Changes to a minibinder for an archaeal dephospho-CoA kinase

The target is GTP-dependent dephospho-CoA kinase from Archaea.

Target sequence: MSTASSPSGLDESFPKDDLVLPDDLRDELARPIGRFVSAWALRKHLEGASRVVTVGDVVTITLLQMGMVPDVAVFDYKTQRSEEYASKARISKMDGRLVKVENPPARITKAMWNAVKEAVRAEDTVKVEVSGEEDLAALVAIIYAPEGAQVIYGIPNKGLMVVGVDRDSRALASAAVKRMIR

Starting binder, the first reference: MTEEEREEQAVAQLAEENPELFKEFLRQYAEKFGIIVFDLDDPTSLVSSQALLVANPKAREKFLAFLAEQ

All structures and effects on binding described here are computer predictions, not measurements.

What does glutamine do in place of the binder's Ala55, which rests against target Met66 from helix 3? The mutant scores about level with the reference, so alanine stays. Glutamine keeps the Met66 contact and adds a hydrogen bond to target Arg43, which may only repay the cost of shedding water.

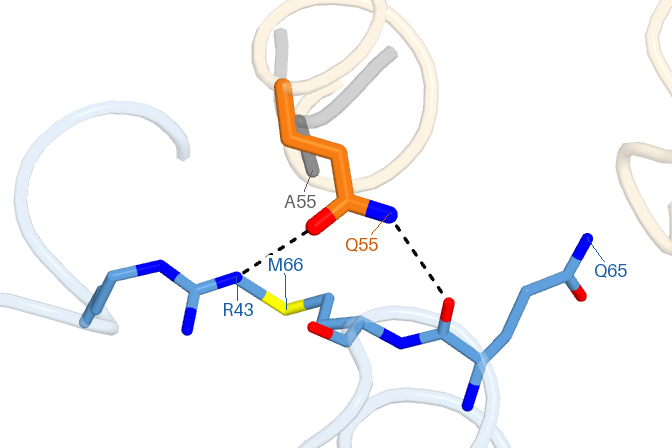
Glutamine (orange) in place of Ala55 (gray), with target Arg43, Gln65 and Met66 (blue). Here and below, any dashes link polar atoms that lie close in one sampled model; the text counts only contacts that most of the models share.

What about isoleucine in place of Ala51, which touches target Ala39 from the same helix? This mutant scores far above the reference and replaces it. Isoleucine reaches target Leu42, Thr62 and Met66 as well as Ala39, probably filling a largely hydrophobic hollow that alanine leaves empty.

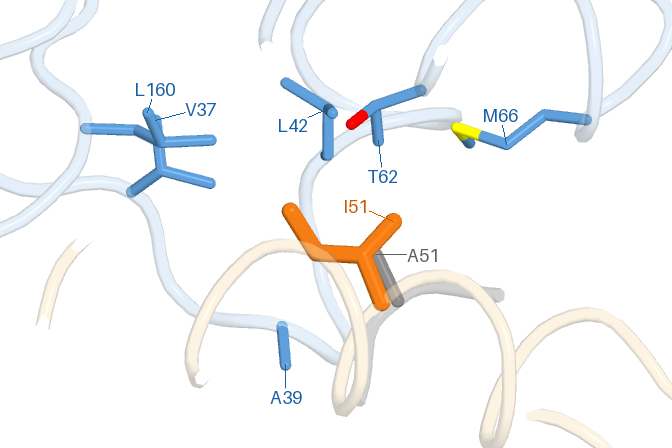
Isoleucine in place of Ala51, with target Ala39, Leu42, Thr62 and Met66.

How does the binder fare with glutamate in place of Gly34, alanine in place of both Ser48 and Ile51, and glycine in place of Ala55? Ser48 hydrogen-bonds to target Thr62, Ile51 occupies the hollow, and Gly34 and Ala55 graze target Gln65 and Met66, respectively. The mutant is far inferior by the score and is dropped. Glu34 makes a backbone hydrogen bond to Gln65, but Ala48 only touches Thr62, and Ala51 retains just target Ala39. Emptying the hollow is a likely cause, though the other changes may contribute.

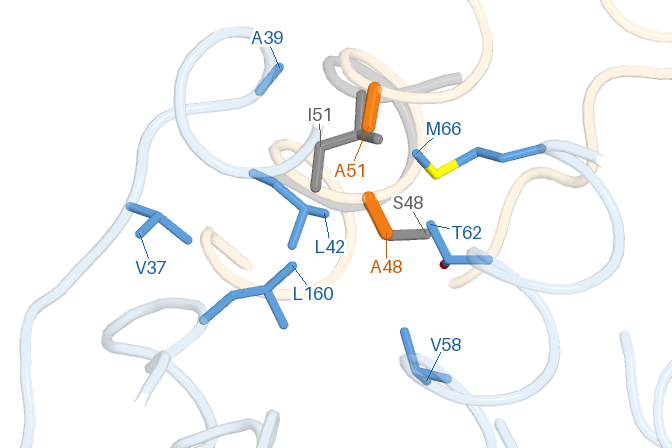
Alanine in place of Ile51 and Ser48, with target Ala39, Leu42, Thr62 and Met66.

What follows from phenylalanine in place of Val47, a helix 3 residue lying against target Leu160? The mutant is predicted to bind far more weakly, and valine stays. The ring adds contacts with target Val37, Ser38 and Ala39, while binder Thr44 loses touch with Leu160. Its bulk may disturb the neighboring fit.

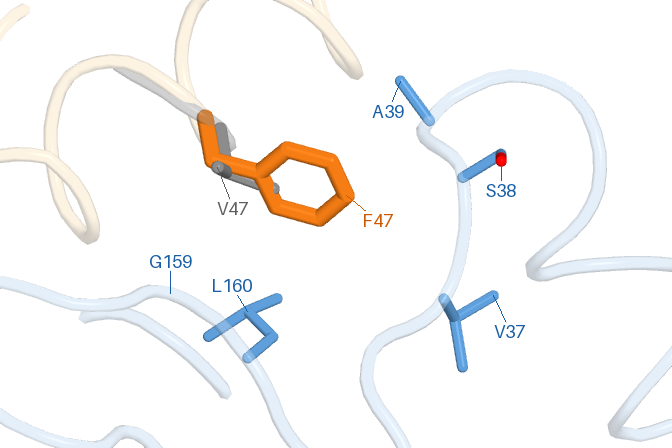
Phenylalanine in place of Val47, with target Val37, Ser38, Ala39 and Leu160.

What happens with arginine in place of Gln9, which leans on target Trp40 from helix 1? The score hardly moves, and the reference stands. Arginine also lies against Trp40, suggesting that either long side chain can cover the ring.

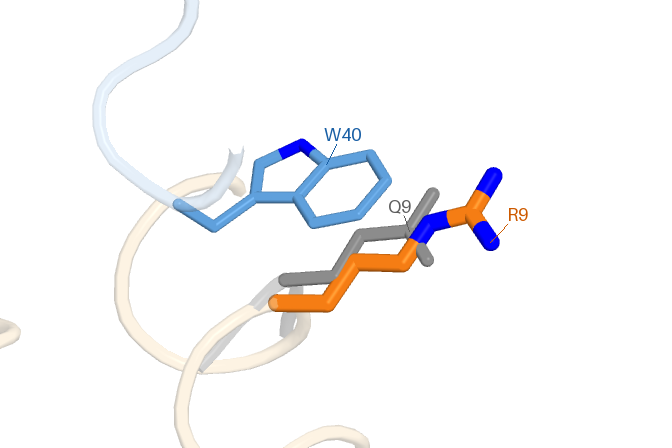
Arginine in place of Gln9, with target Trp40.

And glutamate in place of the binder's Val37, a loop residue with no lasting target contact? It scores below the reference and is set aside. Glutamate brushes target Glu83, and binder Phe38 loses contact with target Thr79. Repulsion between the two acids may shift the loop.

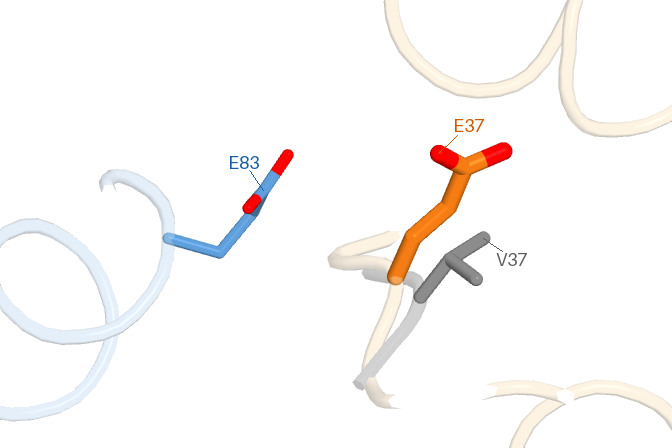
Glutamate in place of binder Val37, with target Glu83.

How does valine do in place of Leu52, which meets target Thr62 and Gln65 from helix 3? Predicted binding is tighter, and this mutant becomes the reference. Valine keeps both contacts, while binder Ile36 gains target Ile61 and Ala86, and binder Ala55 settles against target Met66. The shorter side chain may let its neighbors sit closer.

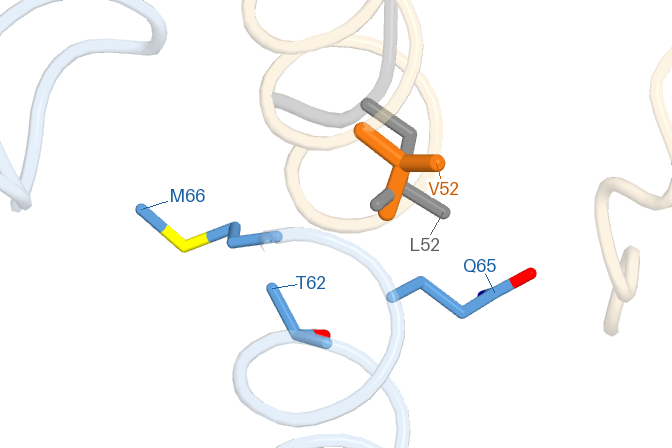
Valine in place of Leu52, with target Thr62, Gln65 and Met66.

What comes of phenylalanine in place of Ala12, glutamate in place of Asp39, glycine in place of Asp42 and isoleucine in place of Pro43? Ala12 touches target Trp40, Asp39 has no steady partner, Asp42 hydrogen-bonds to the backbone of target Asn157, and Pro43 meets target Asn157 and Lys158. The combination scores far below the reference and is discarded. Phe12 adds target Ser38 and Ala39, Ile43 keeps proline's partners, and neither Glu39 nor Gly42 holds a contact. The lost hydrogen bond, a looser loop or crowding by the ring could each be responsible.

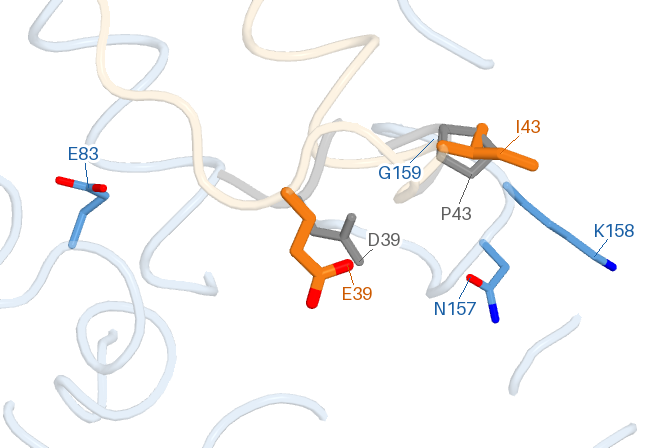
Isoleucine in place of Pro43 and glutamate in place of Asp39, with target Glu83, Asn157 and Lys158.

What of aspartate in place of Glu5, lysine in place of Ala12, glycine in place of Glu16 and phenylalanine in place of Val52? Glu5 forms a salt bridge with target Lys44, Ala12 touches target Trp40, Glu16 skims target Ser38 and Ala39, and Val52 meets target Thr62 and Gln65. By the score this mutant is far inferior, and the reference is kept. The complex cannot be modelled reliably, so its contacts are unknown. Crowding at positions 12 or 52 is one possibility.

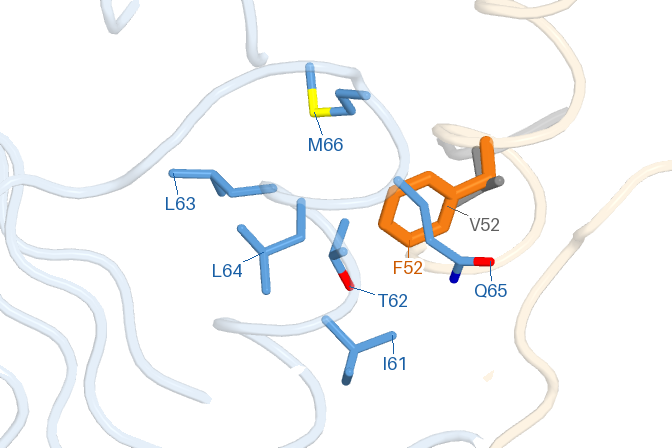
Phenylalanine in place of Val52, overlaid on the reference's pose, with target Ile61, Thr62, Gln65 and Met66.

Where does a mutant land with aspartate in place of Glu16, leucine in place of both Ile35 and Asp39, and lysine in place of Phe38? Phe38 nestles against target Val58, Ile61 and Thr79, while the others make glancing contact at most. It lands far below the reference and is not kept. Lys38 only grazes target Ser82 and Glu83, the other new residues find no stable partners, and binder Ile36 loses its backbone hydrogen bond to target Gln65. Removing the ring from a hydrophobic patch is a plausible cause, though it is not tested alone.

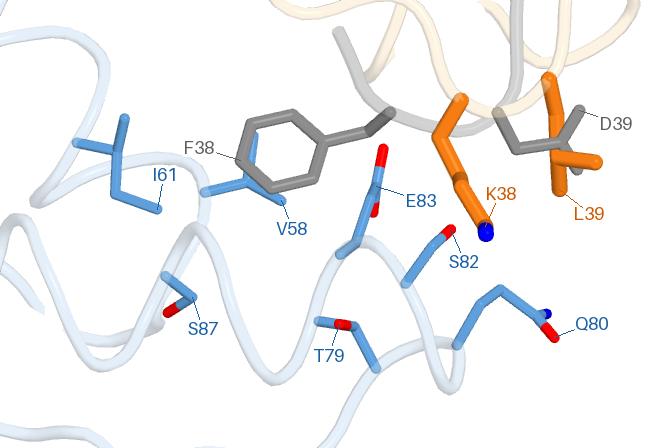
Lysine in place of Phe38 and leucine in place of Asp39, with target Val58, Ile61, Thr79 and Glu83.

What results from arginine in place of Gln9, glycine in place of Ala12, and alanine in place of both Pro43 and Ser48? The first two touch target Trp40, Pro43 meets target Asn157 and Lys158, and Ser48 hydrogen-bonds to target Thr62. The mutant is superior by the score, and all four changes enter the reference. Arg9, Ala43 and Ala48 keep those partners, minus the hydrogen bond, while Gly12 scarcely reaches the target. In helix 1, Glu8 gains a salt bridge to target Arg43, Gln13 meets Trp40, and Glu16 hydrogen-bonds to the backbone of target Ala39. Binder Glu5 and Val47 lose target Lys44 and Leu160, respectively. Helix 1 may sit more snugly, but no single change can take the credit.

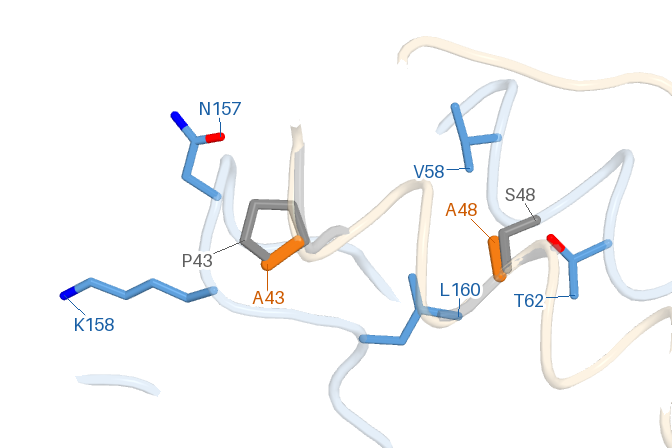
Alanine in place of Pro43 and Ser48, with target Thr62, Asn157 and Lys158.

How does threonine compare in place of Ala43, beside target Asn157 and Lys158? The two score about alike, so alanine remains. Threonine touches the same pair, as proline and isoleucine do, suggesting that this contact needs no particular side chain.

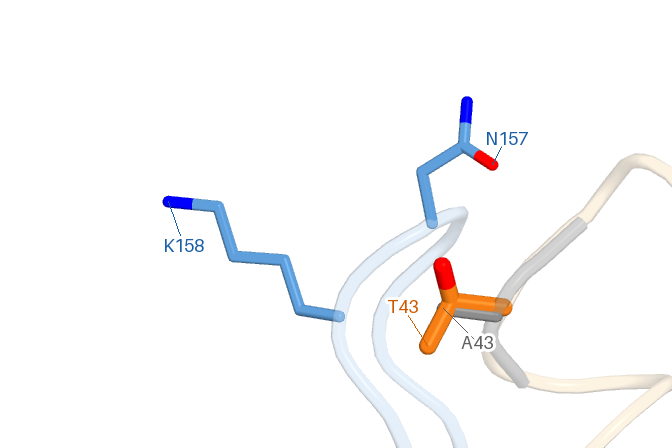
Threonine in place of Ala43, with target Asn157 and Lys158.

What is the effect of aspartate in place of Glu16, tryptophan in place of Ile36, valine in place of Phe38 and glutamine in place of Asp42? Glu16 and Asp42 hydrogen-bond to the target's backbone, Ile36 contacts target Ile61, Gln65, Glu83, Ala86 and Arg90, and Phe38 covers target Val58, Ile61 and Thr79. Far weaker binding is predicted, and the reference stands. No trustworthy placement emerges to explain this, though resizing both hydrophobic loop residues could spoil their fit.

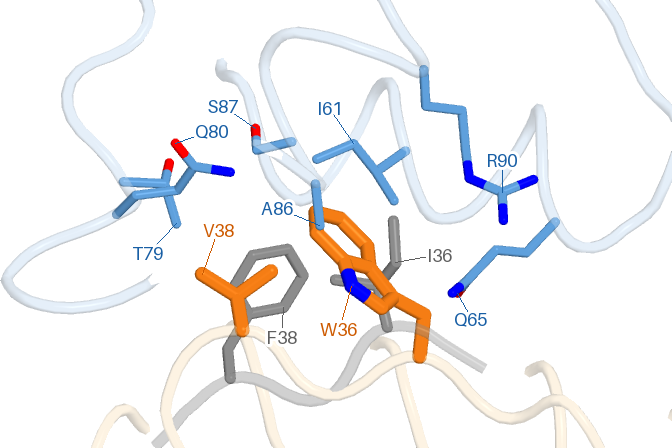
Tryptophan in place of Ile36 and valine in place of Phe38, with target Ile61, Gln65, Thr79 and Ala86.

And asparagine in place of Asp39, a loop residue that now touches target Gln80 and makes a backbone hydrogen bond to it? Predicted binding is essentially unchanged, and aspartate stays. Asparagine keeps the contact without the bond, so that bond and the charge appear to matter little.

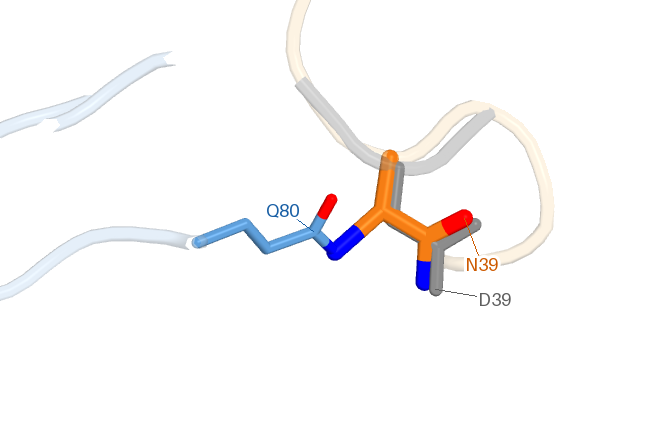
Asparagine in place of Asp39, with target Gln80.

What does leucine do in place of Ala48, which faces target Thr62 from helix 3? The mutant scores below the reference and is dropped. Leucine additionally reaches target Val58 and Leu160, but binder Glu16 loses target Ala39 and binder Ile36 loses target Ile61. The larger side chain may prop the surfaces apart.

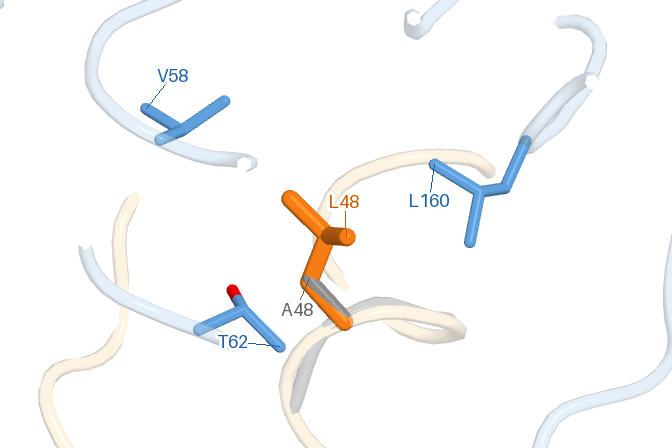
Leucine in place of Ala48, with target Val58, Thr62 and Leu160.

How does serine fare in place of Val52, which lies against target Thr62 and Gln65? It scores roughly even with the reference, which keeps valine. Serine gives up Thr62 but hydrogen-bonds to Gln65. Compactness seems to count for more here than hydrophobicity.

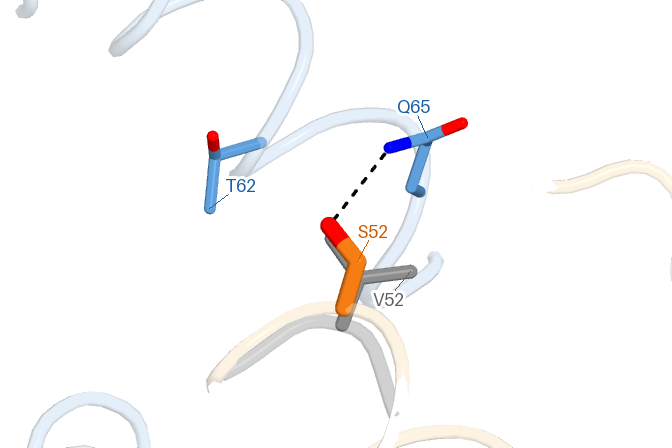
Serine in place of Val52, with target Thr62 and Gln65.

The best design overall carries Arg9, Gly12, Ala43, Ala48, Ile51 and Val52. It scores far above the starting binder, and its interface is modelled with confidence.

Its sequence: MTEEEREERAVGQLAEENPELFKEFLRQYAEKFGIIVFDLDDATSLVASQIVLVANPKAREKFLAFLAEQ

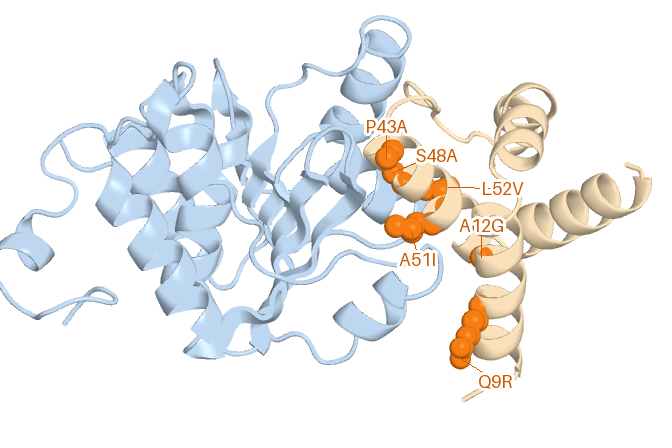
The whole complex, with the target pale blue, the binder pale orange and side chains that differ from the start as orange spheres.

The predictions favor, most clearly, a hydrophobic side chain such as isoleucine at binder position 51, among target Ala39, Leu42, Thr62 and Met66. Nearby they favor compact residues: valine at 47, a small one such as alanine at 48, and valine or serine at 52. Hydrophobic Ile36 and Phe38 appear to anchor the binder's loop around target Ile61, although they are changed only in combinations. Binder Asp42 and Thr44 supply polar groups for the target backbone around Asn157, while long side chains at 9, 13 and 16 cover target Trp40.

The predictions disfavor bulk at binder positions 47, 48 and 52, and glutamate at 37, near target Glu83. Extra contacts seem to pay only when the rest of the interface stays seated.